Client: The target is indole-3-glycerol phosphate synthase from Streptococcus pneumoniae: MSQEFLARILEQKAREVEQMKLEQIQPLRQTYRLAEFLKNHQDRLQVIAEVKKASPSLGDINLDVDIVQQAQTYEENGAVMISVLTDEVFFKGHLDYLREISSQVEIPTLNKDFIIDEKQIIRARNAGATVILLIVAALSEERLKELYDYATELGLEVLVETHNLAELEVAHRLGAEIIGVNNRNLTTFEVDLQTSVDLAPYFEEGRYYISESAIFTGQDAERLAPYFNGILVGTALMQAENVAQRIKELQIDKG

The starting design is a 65-residue minibinder: SEDELVREIEMLLENMRRVYEDFRRNIRERAEEGEGTREVIRAQLADYLDQMQVILNFMEDLLES

Computed backbone of the complex, before any changes:
Amino acid sequence: MSQEFLARILEQKAREVEQMKLEQIQPLRQTYRLAEFLKNHQDRLQVIAEVKKASPSLGDINLDVDIVQQAQTYEENGAVMISVLTDEVFFKGHLDYLREISSQVEIPTLNKDFIIDEKQIIRARNAGATVILLIVAALSEERLKELYDYATELGLEVLVETHNLAELEVAHRLGAEIIGVNNRNLTTFEVDLQTSVDLAPYFEEGRYYISESAIFTGQDAERLAPYFNGILVGTALMQAENVAQRIKELQIDKG
Amino acid sequence: SEDELVREIEMLLENMRRVYEDFRRNIRERAEEGEGTREVIRAQLADYLDQMQVILNFMEDLLES
């Protein structure tokens, strides 16, 4: 059975890329380098904050929060980077959200999308992202290297996302500097924080590791802090009554 | 084909079941461990709703294709 969620996302993305115009490359937005920041701030767990459109189902003060206001609040409270979804069909993100947020914050922004083509990399850079996502599961090893090298030539950094040991080994062979471990299965959407803990013994010095998904509490973050440089968090921040306090709780002291 | 469409629907229904069972287990486990504050439960619920919405977006795509 070849009807995986990822396969459908990639098929849709291929149709989008086919119709996508090749943009003229614009100047890179000025901000700090994520890898350098992570290297120089290893004394505590860093937080990458993902902006979310409000869910009307909760009926609380975060229901109608503007995504730009979310990003500015996260920046003010010490997030190392803002993550912005840009896949329209399945995740209801939008490139314009990335563009607007990037113009309103000074910290790096991540284009969180399924990148399969150089046109998407140019578009993300022109929108103001300085970090892009490449997913090992979405690409052949050869294609992953081509896109990684291209993004690097354009001055971007890359978060290379993995879900298991085989994919982590691919990221290591690639020479990836910043590696994500996603605790959510891309096929079933099931989550397990233990995924991150299980991969930690295979981490290598000189690389920076980010745990993604299923992180809600300081206690969750405490499980990850011995092994990871950062965490990527969405709903735990959007639903927080006190965002500043929640970010502080997640920024576990490491020494 | 009709067979392919039925298989796609069956996959989406199974993924909904897995997302539901995972959420149900996780909120129970946090409550039993003493970590189930109202704020944490709301964040877990929001995450569940996000994932369910992604599956619904796949279903909408099937209707339009």
């Amino acid at each position: 059975m070849s009807q995986e969620f990822l396969a459908r996302i990639l098929e849709q993305k291929a149709r989008e890329v086919e119709q996508m115009k090749l943009e003229q490359i614009q100047p890179l937005r000025q901000t700090y380098r994520l890898a350098e920041f992570l290297k120089n701030h290893q004394d505590r767990l860093q937080v990458i904050a993902e902006v979310k459109k409000a869910s009307p189902s909760l009926g609380d003060i975060n229901l109608d929060v503007d995504i730009v206001q979310q990003a500015q609040t996260y920046e003010e409270n010490g997030a190392v980077m803002i993550s912005v979804l840009t896949d329209e069909v399945f995740f209801k993100g939008h490139l314009d959200y990335l563009r607007e947020i990037s113009s309103q914050v000074e910290i790096p922004t991540l284009n969180k999308d399924f990148i399969i083509d150089e046109k998407q990399i140019i578009r993300a850079r022109n929108a103001g992202a300085t970090v892009i996502l490449l997913i090992v599961a979405a690409l052949s090893e050869e294609r992953l290297k081509e896109l990684y090298d291209y993004a690097t030539e354009l001055g971007l950094e890359v978060l290379v996302e993995t879900h298991n040991l085989a994919e982590l080994e691919v990221a290591h062979r690639l020479g990836a500097e910043i590696i994500g471990v996603n605790n959510r299965n891309l096929t079933t959407f099931e989550v397990d924080l233990q995924t991150s803990v299980d991969l930690a013994p295979y981490f290598e010095e000189g690389r920076y590791y980010i745990s993604e998904s299923a992180i809600f509490t300081g206690q969750d973050a405490e499980r990850l802090a011995p092994y990871f440089n950062g965490i990527l968090v969405g709903t735990a921040l959007m639903q927080a009554e006190n965002v500043a306090q929640r970010i502080k709780e997640l920024q576990i002291d490491k020494g | 084909s009709e067979d392919e469409l039925v298989r796609e629907i069956e996959m989406l229904l199974e993924n909904m079941r897995r997302v539901y069972e995972d959420f149900r287990r996780n909120i129970r486990e946090r409550a039993e461990e003493g970590e189930g504050t109202r704020e944490v439960i709301r964040a877990q619920l929001a995450d569940y709703l996000d994932q369910m919405q992604v599956i619904l977006n796949f279903m909408e795509d099937l209707l339009e294709s």

Where does it sit?

Consultant: Its two helices span the target's Phe5, Phe90, Phe189 and Phe216, among charged residues including Arg8, Lys52, Arg184, Asp220 and Arg246. Every structure and binding effect here is computed, not measured. Each mutant is compared with the template, the best design so far.

Client: Is R30I+E39L favourable for binding?

Consultant: No, it is predicted to be very unfavourable. Binder Arg30 and Glu39 lose their salt bridges to target Asp220 and Arg246. The greasy replacements cannot pair with charges and find almost nothing to pack against.

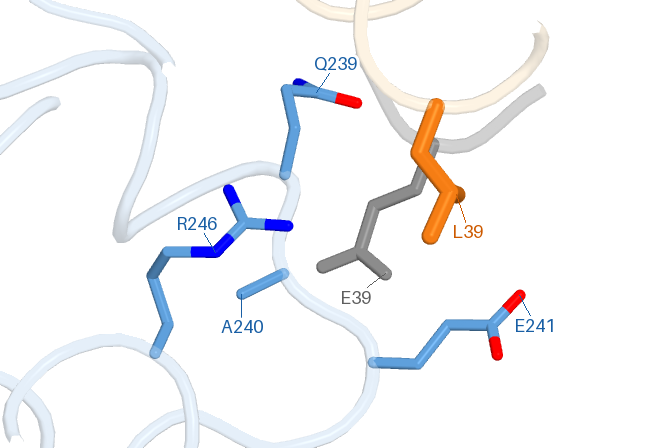
E39L beside target Glu241 and Arg246, with the old side chain gray, the new one orange and target residues blue. Only one of the repeated predictions is pictured each time, with dashes for its possible hydrogen bonds; some don't hold up in repeat predictions, and the text doesn't count them.

Client: How does E39D+A43E affect the bound state?

Consultant: It is strongly destabilised in the model. The shorter binder Asp39 loses target Arg246 but stays near the like-charged Glu241. Binder Glu43 picks up Arg246, but loses alanine's packing on target Phe216 and Gln239, so relocating the bridge apparently does not compensate.

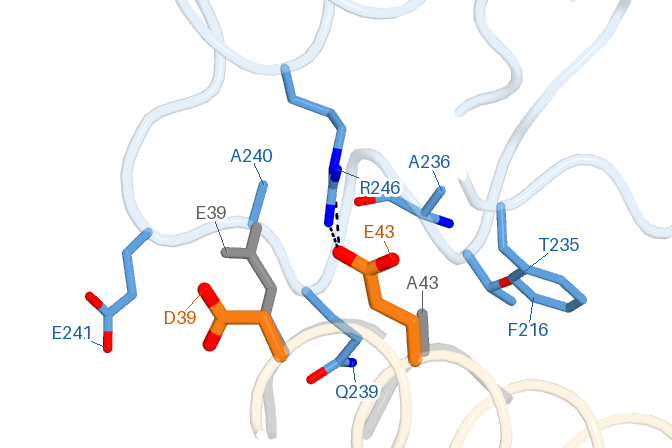
E39D+A43E near target Phe216, Glu241 and Arg246.

Client: Could D47P+E60L give a tighter hold?

Consultant: No, a far looser one is predicted, with no reliable placement of the binder. In the template, binder Asp47 pairs with target Arg184 and rests on Phe216, while binder Glu60 only grazes target Lys92. Proline removes that pairing charge and probably disrupts the second helix.

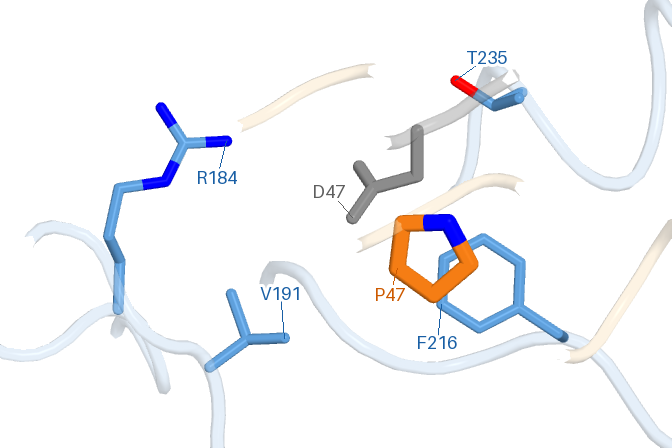
D47P near target Arg184 and Phe216.

Client: Gain, loss or no change from D22N+Q44L?

Consultant: Essentially no predicted change. Binder Asn22 packs on target Glu190 and hydrogen-bonds to the Val191 backbone, both of which aspartate only brushed. Binder Leu44 meets target Phe216 as glutamine did. Binder Asn15 loses a backbone hydrogen bond to the target, so gains and losses may cancel.

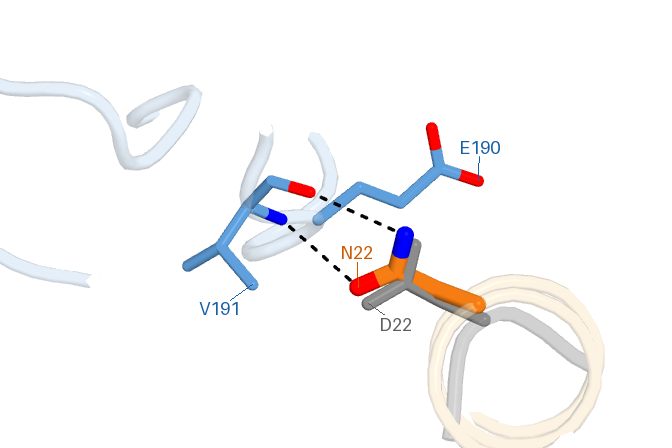
D22N beside target Glu190 and Val191.

Client: Does E8A+L45M increase binding, decrease it or leave it unchanged?

Consultant: Predicted binding is about unchanged. Binder Glu8 gives up target Gln3 and a salt bridge to Arg8, suggesting that bridge is dispensable. Binder position 45 has no lasting target contact with either side chain.

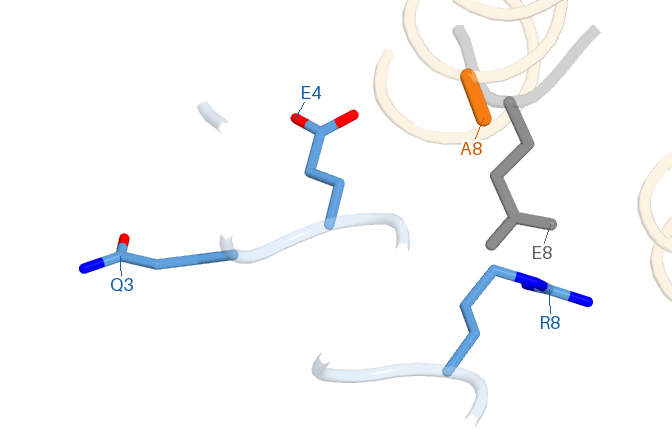
E8A near target Gln3 and Arg8.

Client: Is R42Y+A43L neutral?

Consultant: No, it is predicted to be beneficial, and becomes the template. Binder Leu43 keeps alanine's contacts with target Phe216 and Gln239 and adds Ala236, plausibly filling a nonpolar space. Binder Tyr42 makes no lasting contact where arginine grazed target Gln239, though its contribution cannot be separated out.

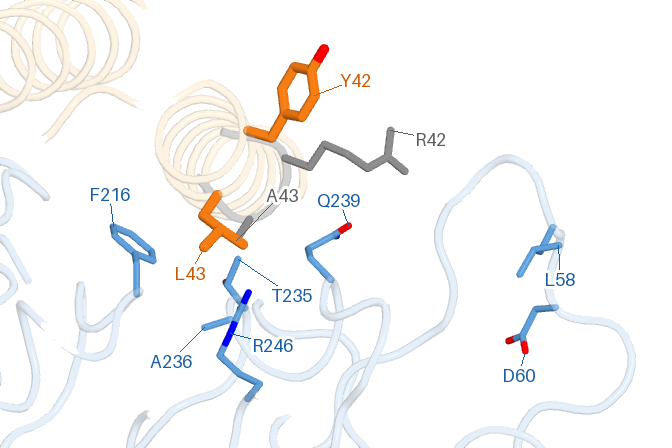
R42Y+A43L near target Phe216, Ala236 and Gln239.

Client: Would V54I+F58D be a favourable change?

Consultant: No, the prediction is very unfavourable, and the binder's position becomes uncertain. In the template, binder Val54 touches target Phe91, and binder Phe58 nestles against target Phe5, Arg8, Ile9 and Phe90. Burying aspartate in that largely greasy patch is probably costly, though isoleucine may also crowd its site.

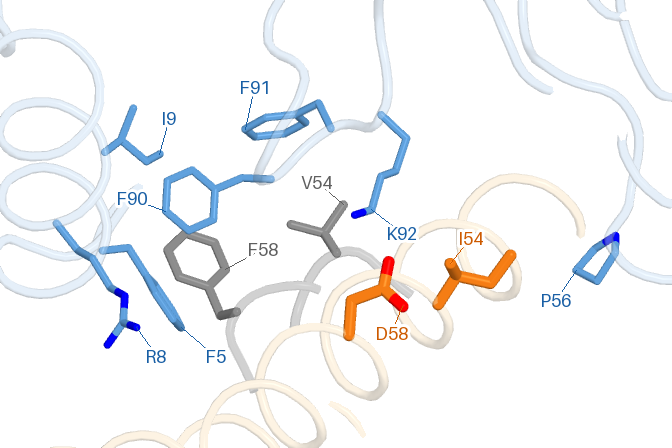
V54I+F58D laid onto the template's pose, near target Phe5, Ile9, Phe90 and Phe91.

Client: What does R25K+E39N do to the bound state?

Consultant: It is greatly destabilised in the prediction. Binder position 25 stays clear of the target, but neutral Asn39 cannot keep the salt bridge to target Arg246. The binder shifts, and its Leu12 and Asn15 leave target Phe5, suggesting that the bridge helps anchor it.

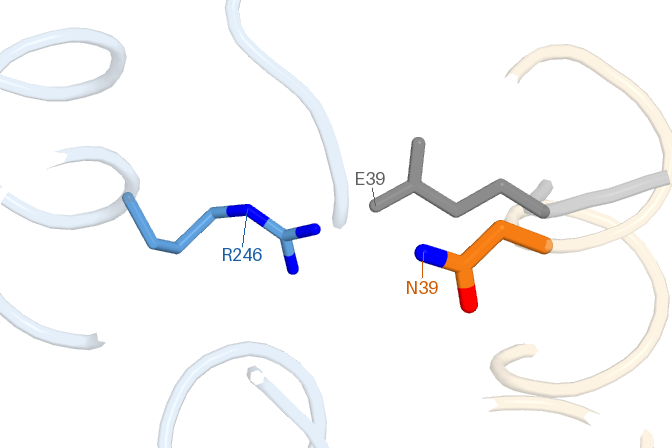
E39N beside target Arg246.

Client: Might R30V+L62M tighten the hold?

Consultant: No, the modelled hold is much looser. Binder Met62 lies against target Arg8 as leucine did, while binder Val30 loses the bridge to target Asp220. That loss is the likelier cause, and it echoes the Ile30 mutant.

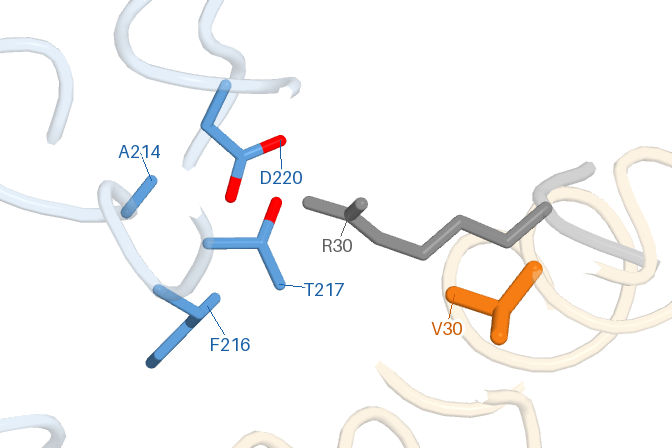
R30V near target Phe216 and Asp220.

Client: Is Q51T+F58M a gain, a loss or no change?

Consultant: A predicted gain, making this the template. Binder Gln51 merely packed on target Arg184; threonine hydrogen-bonds to it and also packs on Phe189, which suits a side chain with both a hydroxyl and a methyl. Flexible binder Met58 retains target Phe5, Ile9 and Phe90 while releasing Arg8. Either mutation could be responsible.

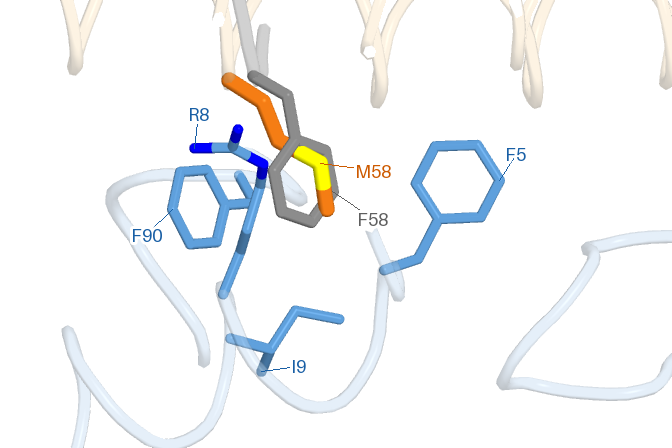
F58M among target Phe5, Arg8, Ile9 and Phe90.

Client: How would you classify binding with E35K+M58R?

Consultant: Sharply decreased in the prediction, with no trustworthy pose. Binder Glu35 sits by target Gln219 and the like-charged Asp220, so lysine might relieve repulsion. But arginine at binder position 58 brings a charge to the greasy patch near target Arg8, probably outweighing any benefit.

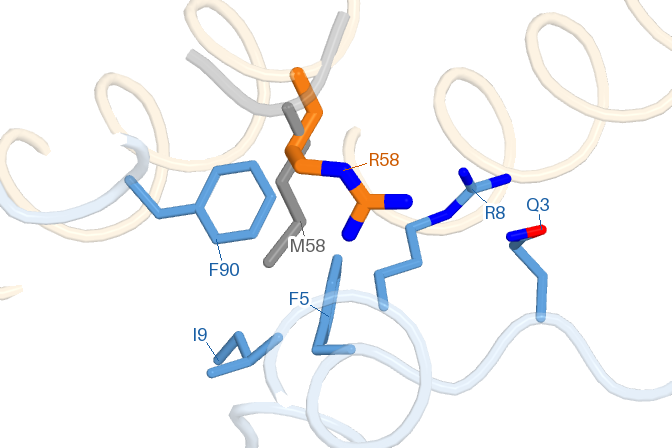
M58R laid onto the template's pose, near target Phe5, Arg8 and Phe90.

Client: Does E8K+L49F count as neutral?

Consultant: Yes, roughly neutral in the model. Binder Lys8 drops the bridge to target Arg8, but binder Asp61 forms one, perhaps compensating. Binder Phe49 adds target Ser57 to leucine's contact with target Leu58, without evident benefit.

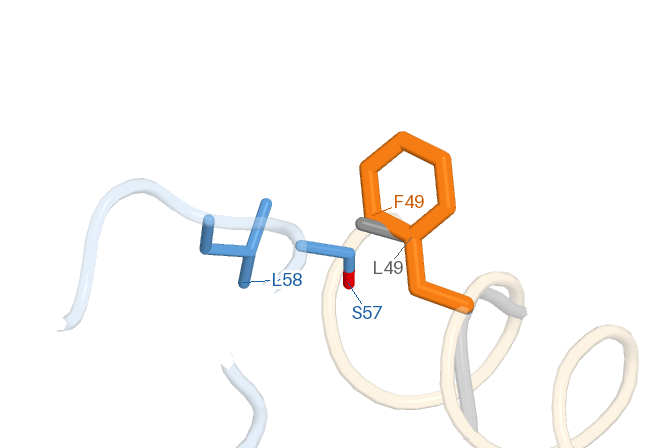
L49F beside target Ser57 and Leu58.

Client: Is D22V+M58Y favourable?

Consultant: No, it is predicted to be unfavourable. Binder Val22 still touches target Glu190 but loses the hydrogen bond to the Val191 backbone that aspartate makes in this template. Binder Tyr58 trades target Ile9 for Arg8, and its hydroxyl may suit the patch poorly.

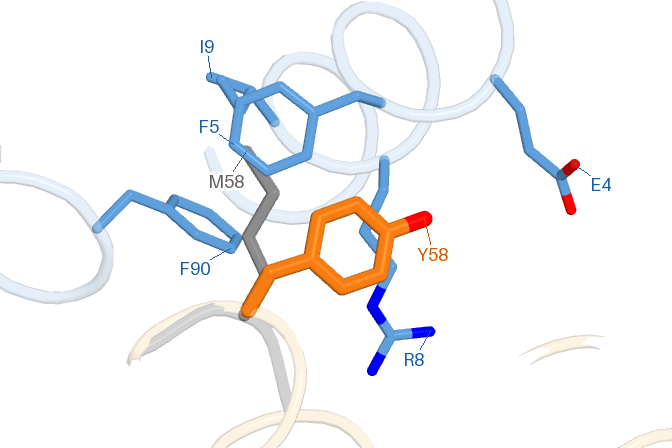
M58Y near target Phe5, Arg8, Ile9 and Phe90.

Client: How would you characterise the bound state with N15G+D22N?

Consultant: Stabilised in the prediction, so this becomes the template. Binder Asn22 keeps the Val191 backbone bond on the target without aspartate's repulsion from Glu190. Binder Gly15 nearly abandons target Phe5, while binder Val19 and Met58 gain target Phe189. D22N brought no net gain alongside Q44L, so glycine may matter by letting the helices settle differently.

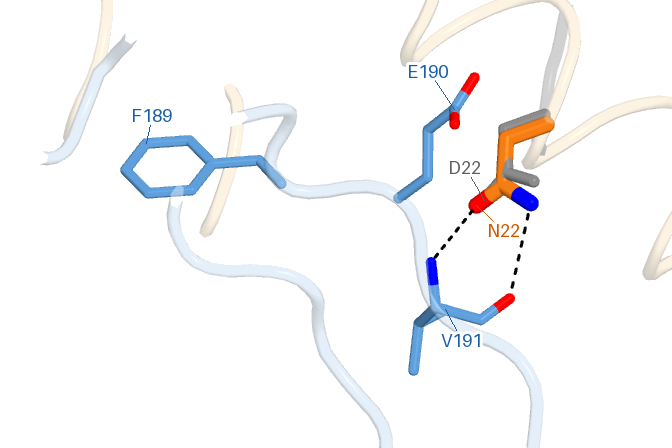
D22N near target Phe189, Glu190 and Val191.

Client: Could M11E+D61H tighten the hold?

Consultant: No, the predicted hold stays similar. Binder Glu11 exchanges methionine's packing on target Met1, Ser2 and Gln3 for a bridge to Arg8. Binder His61 keeps target Val89 and Phe90 and adds a hydrogen bond to Gln12. This edge seems to accept different solutions.

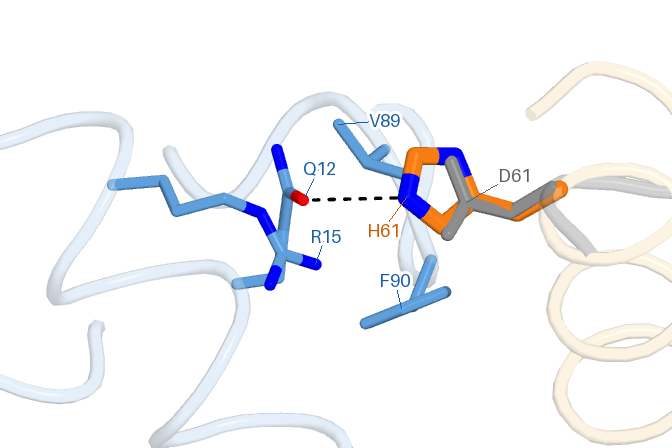
D61H near target Gln12, Val89 and Phe90.

Client: Gain, loss or no change with N22G+T51S?

Consultant: A predicted loss. Binder Gly22 gives up target Glu190 and Val191, and binder Ser51 scarcely reaches target Arg184 or Phe189. Serine keeps a hydroxyl, so threonine's methyl may both supply packing and help orient the hydrogen bond.

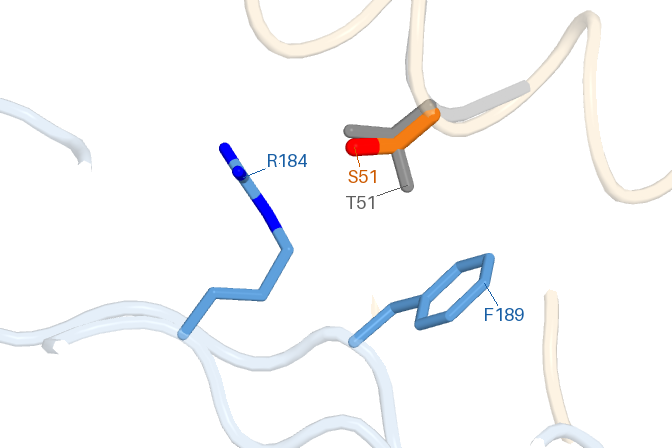
T51S beside target Arg184 and Phe189.

Client: Is binding increased, decreased or unchanged by E39Q+T51L?

Consultant: Predicted binding is greatly decreased. Binder Gln39 has glutamate's length without its charge, and the bridge to target Arg246 disappears. Binder Leu51 packs on target Arg184 and Phe189 but loses the hydrogen bond. Its bulk may explain why binder Val54 and Met58 leave Phe189.

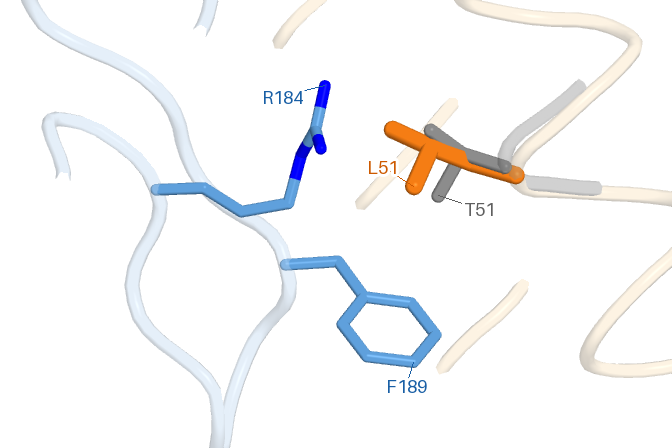
T51L beside target Arg184 and Phe189.

Client: Which design comes out best overall?

Consultant: The one carrying N15G+D22N+R42Y+A43L+Q51T+F58M, predicted to bind far better than the start, with a confidently modelled interface: SEDELVREIEMLLEGMRRVYENFRRNIRERAEEGEGTREVIYLQLADYLDTMQVILNMMEDLLES

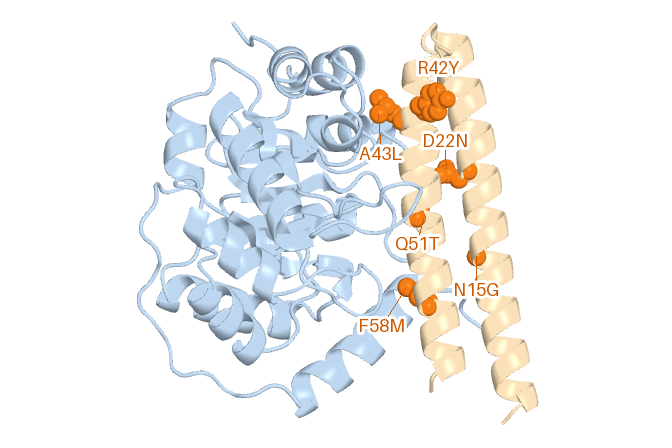
The final complex, with the target pale blue, the binder pale orange and side chains that differ from the start as orange spheres.

Client: What does this target want from a binder?

Consultant: The predictions favour nonpolar packing secured by charge pairs, though mutations came in pairs, so individual roles are inferred. They favour binder Arg30, Glu39 and Asp47 opposite target Asp220, Arg246 and Arg184. For packing, they favour binder Leu43 on target Phe216, and binder Val54 and Met58 in the patch around target Phe90 and Phe189. Binder position 51 suits a small side chain that both packs and hydrogen-bonds, like threonine, and position 22 a neutral hydrogen bonder, like asparagine, here accompanied by Gly15.

They disfavour charge at binder position 58, proline at 47, hydrophobic replacements at 30, and shortening or neutralising Glu39. Binder positions 8, 11, 44, 45, 49 and 61 appear more tolerant, and extra contacts there bring no evident predicted gain.